Q: What are we starting from?

The target, a glutathione transferase from Didymodactylos carnosus: MSSYRIIGVSPSTCTQRTLFTAYEREATVELVPLDLMGGAQKKPEHLAKQPFGKIPVLEQQDFVLYESRAIARFINDTATGGQSLVPSDPKQRAIFEQWASLEAGTYNPHIEGLVAQRVFVPMRGGQTDENKVKEHYDALKG

The 72-residue minibinder: RRDRRDRRGDRRDRRDELLDEIVEGARGFGKRMKRQLKRQFGPNSPQVKLILLYIRQTLFTIELIIRLSRRQ

Computed backbone of the complex, before any changes:
């Protein structure tokens, strides 16, 4: 029950979410590296497991799961060591999920938007859209 | 701070300031989330460790991307 296979790469933040969750739950994980530079995430073998061509992917026998935040919850709920990382009481769990939704729907996207405008757009030779930057900063300052 | 940016023509200093603003915004919002989590679940509650991990990993990734972008 406490042994999982994670297809991903160790520098990926999304992969790290799943690995650190396993570590906190004292679970055994096998990291199966994927050749992102060679495009393996877009090959049919990977797309059969994750149709959007992304990592990480969890495997446990015939069970396949993607989305690192879902993977982390699955590991938390099925591992047997350490302390649970989420509340067991339904009302407390609902409040936890409220905050998890805020992190995934607000915190992460606005930060990614800032990085896109300040780092990736200029790297491609484009012009930063300062209106988008203001929107992201306003949301983060709140 | 000494105003030497014009003499060096150093776009890196201006770019570094703009990139620092990203980190400051992410840290500020993350701190507010952690404060609200502490208020709702108590300080040091293990029950929110997963969401704290999510916040920490997002900050780590942004700081890494920005650090690498400064080494061009």
């Amino acid at each position: 029950m406490s042994s999982y296979r994670i297809i991903g790469v160790s520098p990926s933040t999304c992969t790290q979410r799943t690995l650190f969750t396993a570590y906190e739950r004292e679970a055994t994980v096998e990291l199966v590296p994927l050749d992102l530079m060679g495009g393996a995430q877009k090959k049919p073998e990977h797309l059969a497991k994750q149709p959007f061509g992304k990592i990480p992917v969890l495997e446990q026998q015939d069970f396949v799961l993607y989305e690192s935040r879902a993977i982390a919850r699955f590991i938390n709920d099925t591992a047997t060591g350490g302390q649970s990382l989420v509340p067991s009481d339904p009302k407390q769990r609902a409040i936890f999920e409220q905050w998890a939704s805020l992190e995934a729907g607000t915190y992460n996207p606005h930060i990614e938007g800032l990085v896109a405008q300040r780092v990736f757009v200029p790297m491609r030779g484009g012009q930063t859209d300062e209106n988008k930057v203001k929107e992201h900063y306003d949301a983060l300052k709140g | 701070r000494r105003d030497r940016r014009d003499r060096r023509g150093d776009r890196r200093d201006r770019r570094d300031e703009l990139l620092d603003e990203i980190v400051e915004g992410a840290r500020g919002f993350g701190k507010r989330m952690k404060r609200q989590l502490k208020r709702q679940f108590g300080p040091n509650s293990p029950q929110v460790k997963l969401i704290l991990l999510y916040i920490r990993q997002t900050l780590f990734t942004i700081e890494l991307i920005i650090r690498l972008s400064r080494r061009q």

A: The binder lays its second and third helices against a mostly helical surface. The second runs along target W99, Y107 and R118, while the third reaches F20, F96 and E103. These structures and binding effects are all predicted, with no binder made or tested. From here on, names like W99 mean target residues, and "position" refers to the binder.

Q: Take Q to I at position 36 with Q to M at position 57. The first glutamine rests on W99; the second hydrogen-bonds to Q16 and lies against F20. Would I regret ordering this variant?

A: Probably; predicted binding gets much worse, with no reliable placement on the target. Both mutations remove polar groups, and either could be responsible.

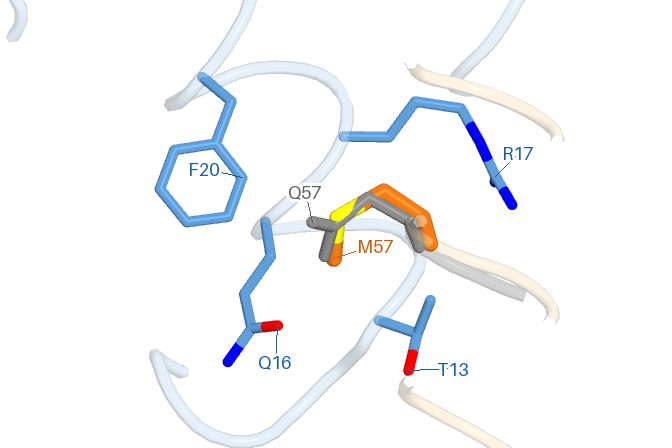
Q to M at position 57 near target T13, Q16, R17 and F20, with the old side chain gray, the new one orange and target residues blue. Dashes in these pictures mark polar contacts in a single prediction; the discussion ignores those that don't recur across predictions.

Q: With E to S at position 21, where glutamate only grazes Y137, does the binder hold on as well as before?

A: No, it is predicted to hold less well, and its placement becomes uncertain. So faint a contact hardly explains that.

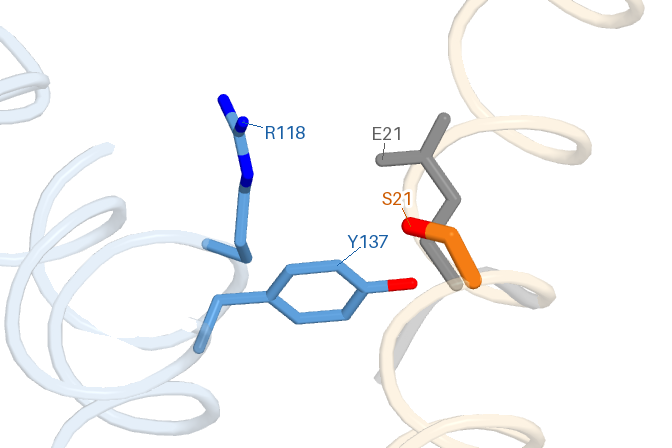
E to S at position 21, with target R118 and Y137.

Q: Isoleucine at position 55 leans on Y107. How would you categorise I to R there?

A: Strongly affinity-reducing in the prediction, with no convincing bound arrangement. A long, charged side chain probably suits this snug aromatic contact poorly.

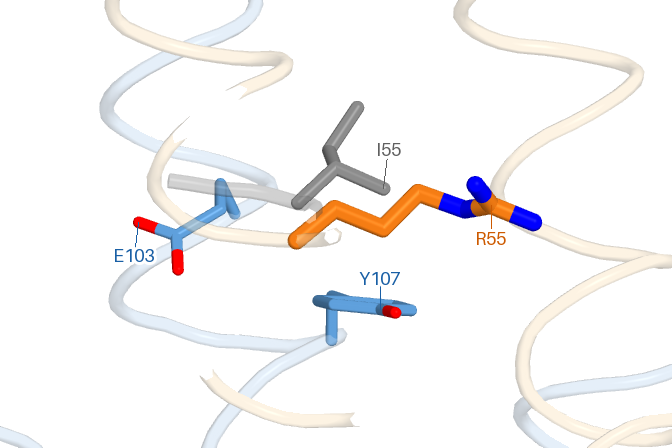
I to R at position 55, with target E103 and Y107.

Q: How would I to T at position 22 plus I to V at position 62 change engagement? The former touches L114, V115 and R118, the latter I111 and V115.

A: Predicted engagement is about unchanged, so the baseline, the best design so far, stays. Threonine keeps only L114 but adds a backbone hydrogen bond to Y137, and valine keeps both partners. This patch seems to tolerate smaller branched residues.

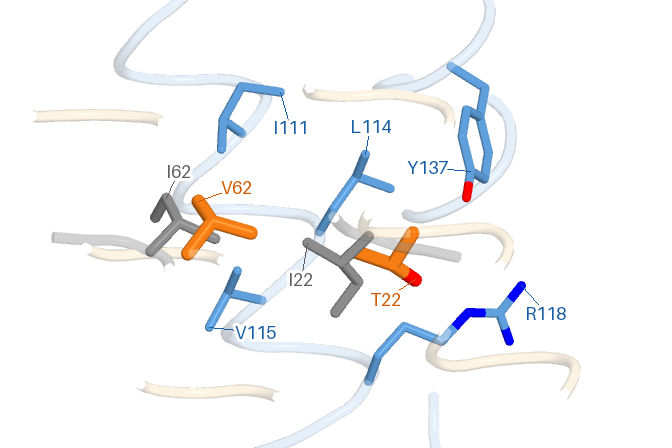
I to T at position 22 and I to V at position 62, with target I111, L114, V115, R118 and Y137.

Q: Back to the glutamines beside W99 and Q16: with Q to Y at position 36 and Q to E at position 57, is binding tightened or loosened?

A: Greatly loosened, by the look of the prediction, and no dependable complex emerges. Added bulk or added charge could be the cause.

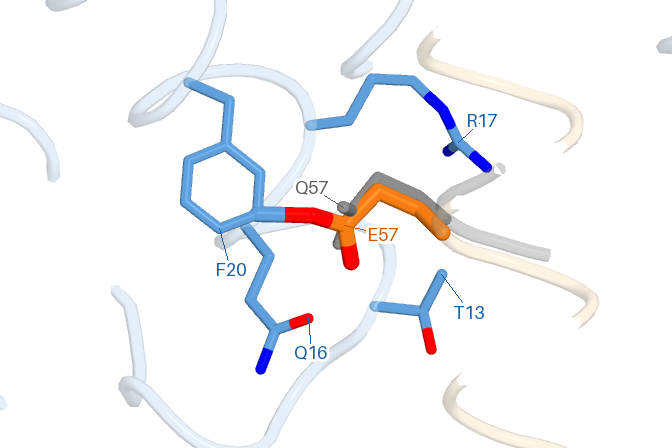
Q to E at position 57, with target T13, Q16, R17 and F20.

Q: Would M to Y at position 33 with L to T at position 53 tighten or loosen the grip? Methionine spans W99, E103 and Y107; leucine meets F20.

A: Loosen it, computationally, leaving the fit unresolved. Tyrosine may crowd its site, or threonine may cover F20 poorly.

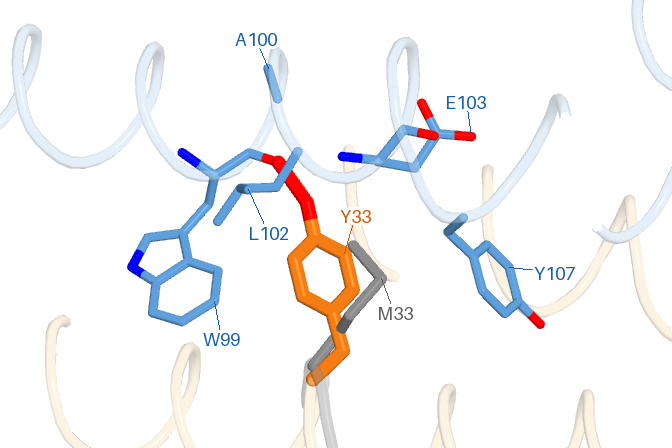
M to Y at position 33, with target W99, A100, L102, E103 and Y107.

Q: Would I regret I to V at position 51, which nestles among F96, W99, A100 and E103?

A: No, it improves predicted binding and becomes the baseline. Valine still reaches F96, W99 and A100, so one carbon fewer may simply fit this hydrophobic pocket more comfortably.

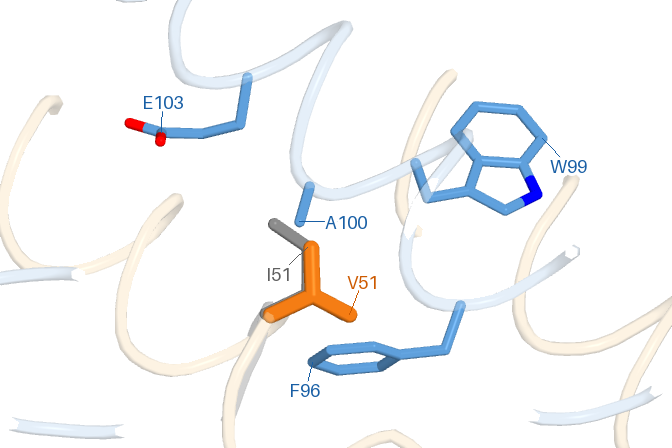
I to V at position 51, with target F96, W99, A100 and E103.

Q: Does E to D at position 21, that glutamate skimming Y137, hold on as well?

A: No, the modelled hold is weaker. Aspartate settles against Y137 while position 22 loses V115, perhaps reflecting a small shift of the helix.

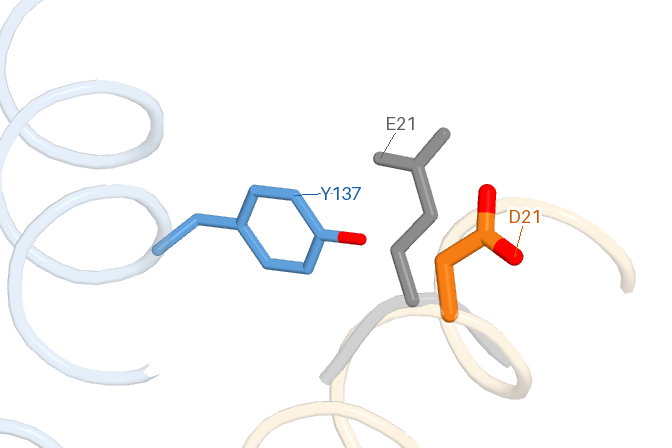
E to D at position 21, with target Y137.

Q: Lysine at position 49 forms a salt bridge with E24 and touches L85. Which category does K to R fall into?

A: Sharply affinity-reducing, as computed, with no trustworthy placement. The charge is preserved, so the contacts offer no clear explanation.

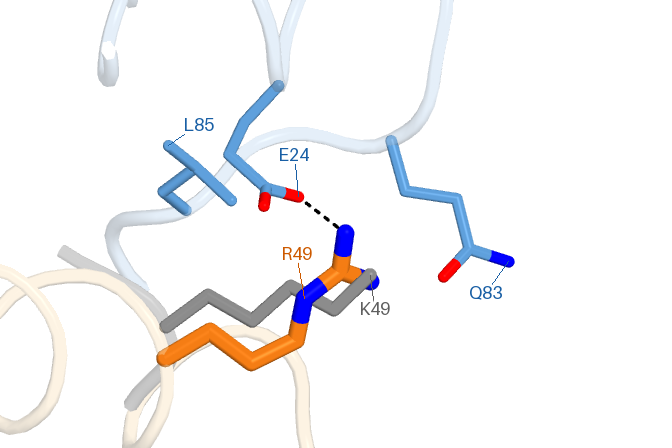
K to R at position 49, with target E24, Q83 and L85.

Q: How does engagement change if K to R at position 49 comes with Y to L at position 54? That tyrosine touches R17, R69, A72, A100 and E103, and hydrogen-bonds to R73 and the R69 backbone.

A: Predicted engagement weakens greatly, again without a settled fit. Leucine cannot make those side-chain hydrogen bonds, but arginine alone already does comparable harm.

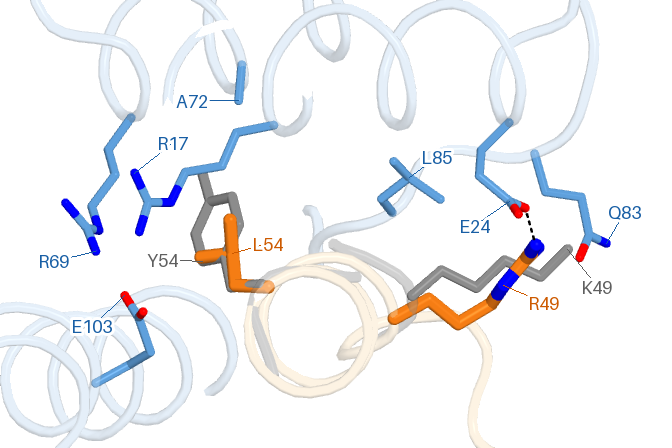
Y to L at position 54 and K to R at position 49, with target R17, E24, R69, A72, Q83, L85 and E103.

Q: Now pair K to R at position 49 with A to H at position 26, where alanine touches I111 and its backbone hydrogen-bonds to Y107. Tightened or loosened?

A: Tightened, the prediction says, and both mutations enter the baseline. Histidine lies against Y107 and hydrogen-bonds to it. Arginine trades E24 for a hydrogen bond to Q83, keeping L85. Position 21 gains a salt bridge with R118 and position 29 gains W99 and L102, although position 22 loses contacts. Since arginine alone fares badly, histidine seems to enable a seating that accommodates it.

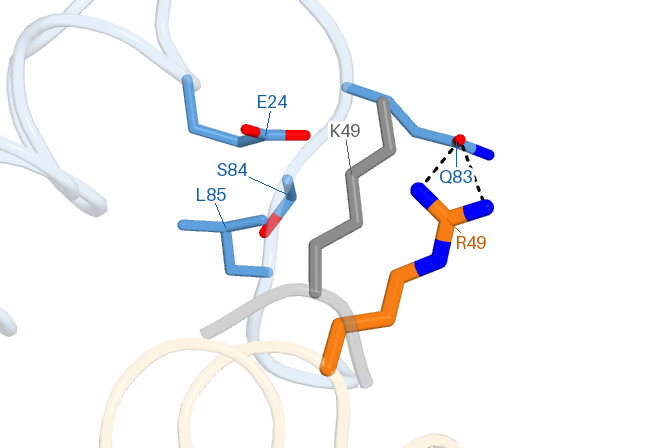
K to R at position 49, with target E24, Q83, S84 and L85.

Q: Would R to L at position 49, now contacting Q83 and L85, tighten or loosen the grip?

A: Loosen it severely in the model, with no credible complex. Leucine lacks the reach and hydrogen-bond donors this loop appears to call for.

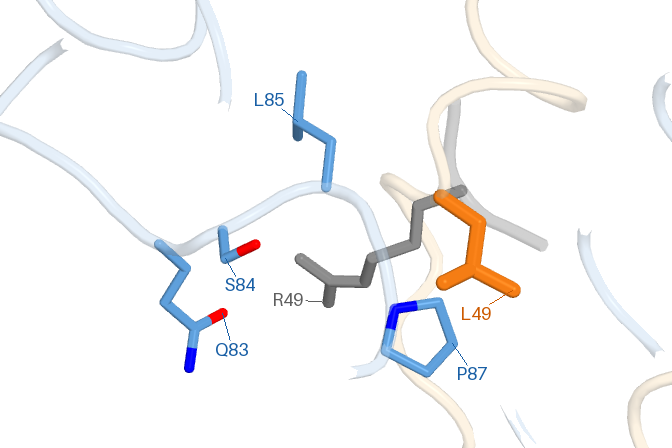
R to L at position 49, with target Q83, S84, L85 and P87.

Q: Would I regret reverting R to K at position 49, beside Q83, and V to I at position 51, in the F96 pocket?

A: Probably; predicted binding is far worse and the placement unclear. This is the starting design plus histidine, so histidine's benefit apparently depends on arginine, valine or both.

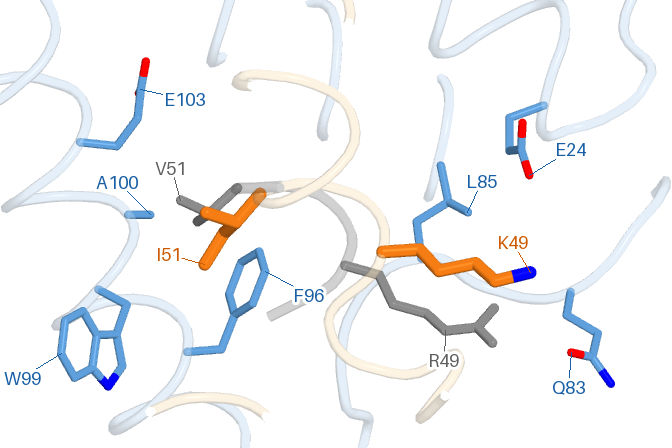
V to I at position 51 and R to K at position 49, with target E24, Q83, L85, F96, W99, A100 and E103.

Q: Does the binder hold as well with V to I at position 51, in that same pocket, and Y to L at position 54, which hydrogen-bonds to R73?

A: No, its computed hold is far poorer, with no well-defined fit. Crowding the pocket and losing tyrosine's ring and hydroxyl are both plausible causes.

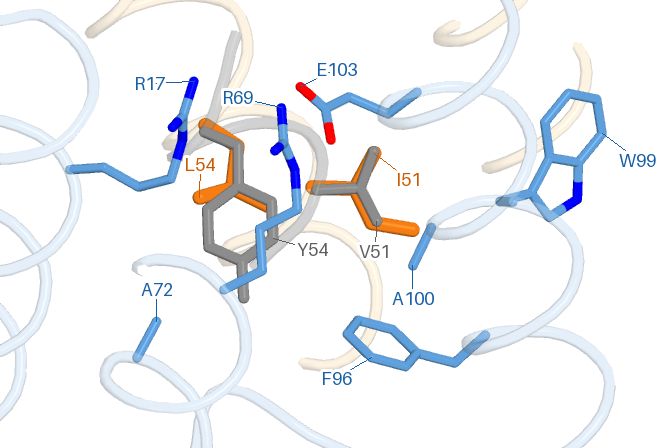
Y to L at position 54 and V to I at position 51, with target R17, R69, A72, F96, W99, A100 and E103.

Q: Categorise I to L at position 22, which touches I111 and L114, together with F to L at position 60, against F20.

A: Heavily affinity-reducing, by prediction. Position 22 loses L114, position 60 keeps F20, and position 53 slips off T21. Position 36 gains hydrogen bonds to Q98 and W99, and position 49 a salt bridge with E24, but these apparently cannot offset poorer packing.

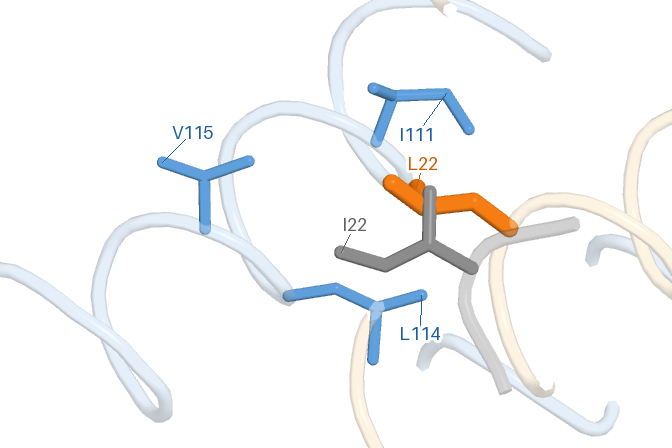
I to L at position 22, with target I111, L114 and V115.

Q: How would E to D at position 21 with G to A at position 28 affect engagement? Glutamate now pairs with R118 and touches Y137; glycine scarcely brushes L140 and K141.

A: Predicted engagement strengthens, making this the baseline. Aspartate keeps the salt bridge and alanine meets K141. Positions 22, 29 and 32 pick up V115, L140 and K141 respectively, while position 68 loses P11. Alanine may steady the helix, but aspartate's earlier setback came in a different background, so the credit stays unassigned.

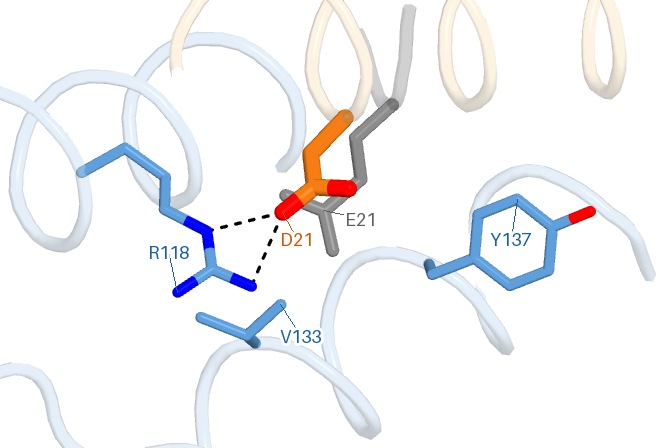
E to D at position 21, with target R118, V133 and Y137.

Q: With F to Y at position 29 and I to V at position 55, is binding tightened or loosened? Phenylalanine contacts W99, L102, T106, Y107 and L140; isoleucine lies on Y107, with a backbone hydrogen bond to it.

A: Much loosened, as modelled. Tyrosine retains only Y107 and L140, and valine keeps its packing but loses the hydrogen bond. New hydrogen bonds form at positions 24 and 32. The hydroxyl may displace the ring from its largely hydrophobic site, though valine could share the blame.

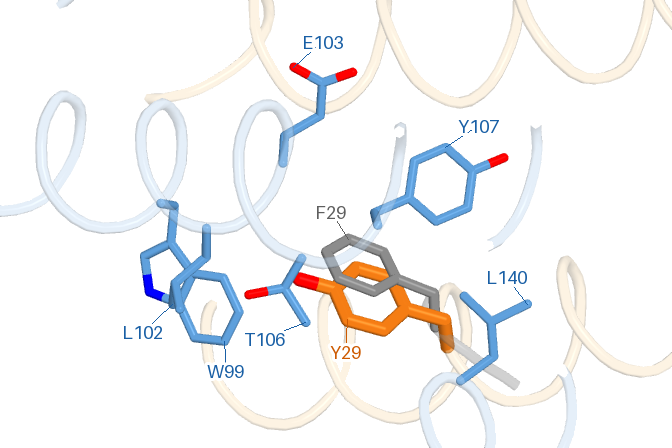
F to Y at position 29, with target W99, L102, E103, T106, Y107 and L140.

Q: Would I to L at position 62, resting on V115, tighten or loosen the grip?

A: Neither, going by the prediction, so the baseline stands. Leucine keeps V115 and adds T13, with small gains and a loss elsewhere. The site seems relaxed about hydrophobic shape.

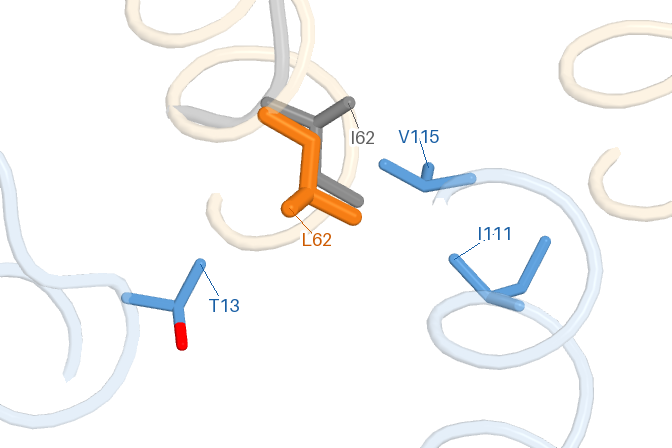
I to L at position 62, with target T13, I111 and V115.

Q: Which design comes out best overall?

A: The one with D at position 21, H at 26, A at 28, R at 49 and V at 51. Its predicted binding is far better than the start's, and its interface is modelled with confidence.

Its sequence: RRDRRDRRGDRRDRRDELLDDIVEGHRAFGKRMKRQLKRQFGPNSPQVRLVLLYIRQTLFTIELIIRLSRRQ

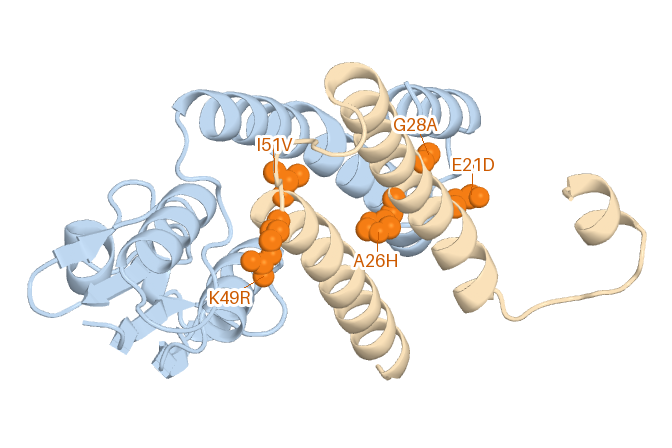
The whole final complex, with the target pale blue, the binder pale orange and side chains differing from the start as orange spheres.

Q: What does this target want from a binder?

A: The predictions favor a hydrophobic core around target F96, W99 and Y107: compact valine at position 51, phenylalanine at 29 and isoleucine at 55. They favor histidine at 26 together with arginine at 49, which in the final model reaches E24, Q83 and the S84 backbone. Near the edge, they favor aspartate at 21 facing R118, accompanied by alanine at 28.

Tyrosine at 54, hydrogen-bonded to R73, and the glutamines at 36 and 57 look worth keeping, though they change only in paired mutations. Position 62 accepts several aliphatic shapes. The predictions argue against arginine at 55, leucine at 49 and serine at 21, and against assuming that a conservative swap behaves alike in every background.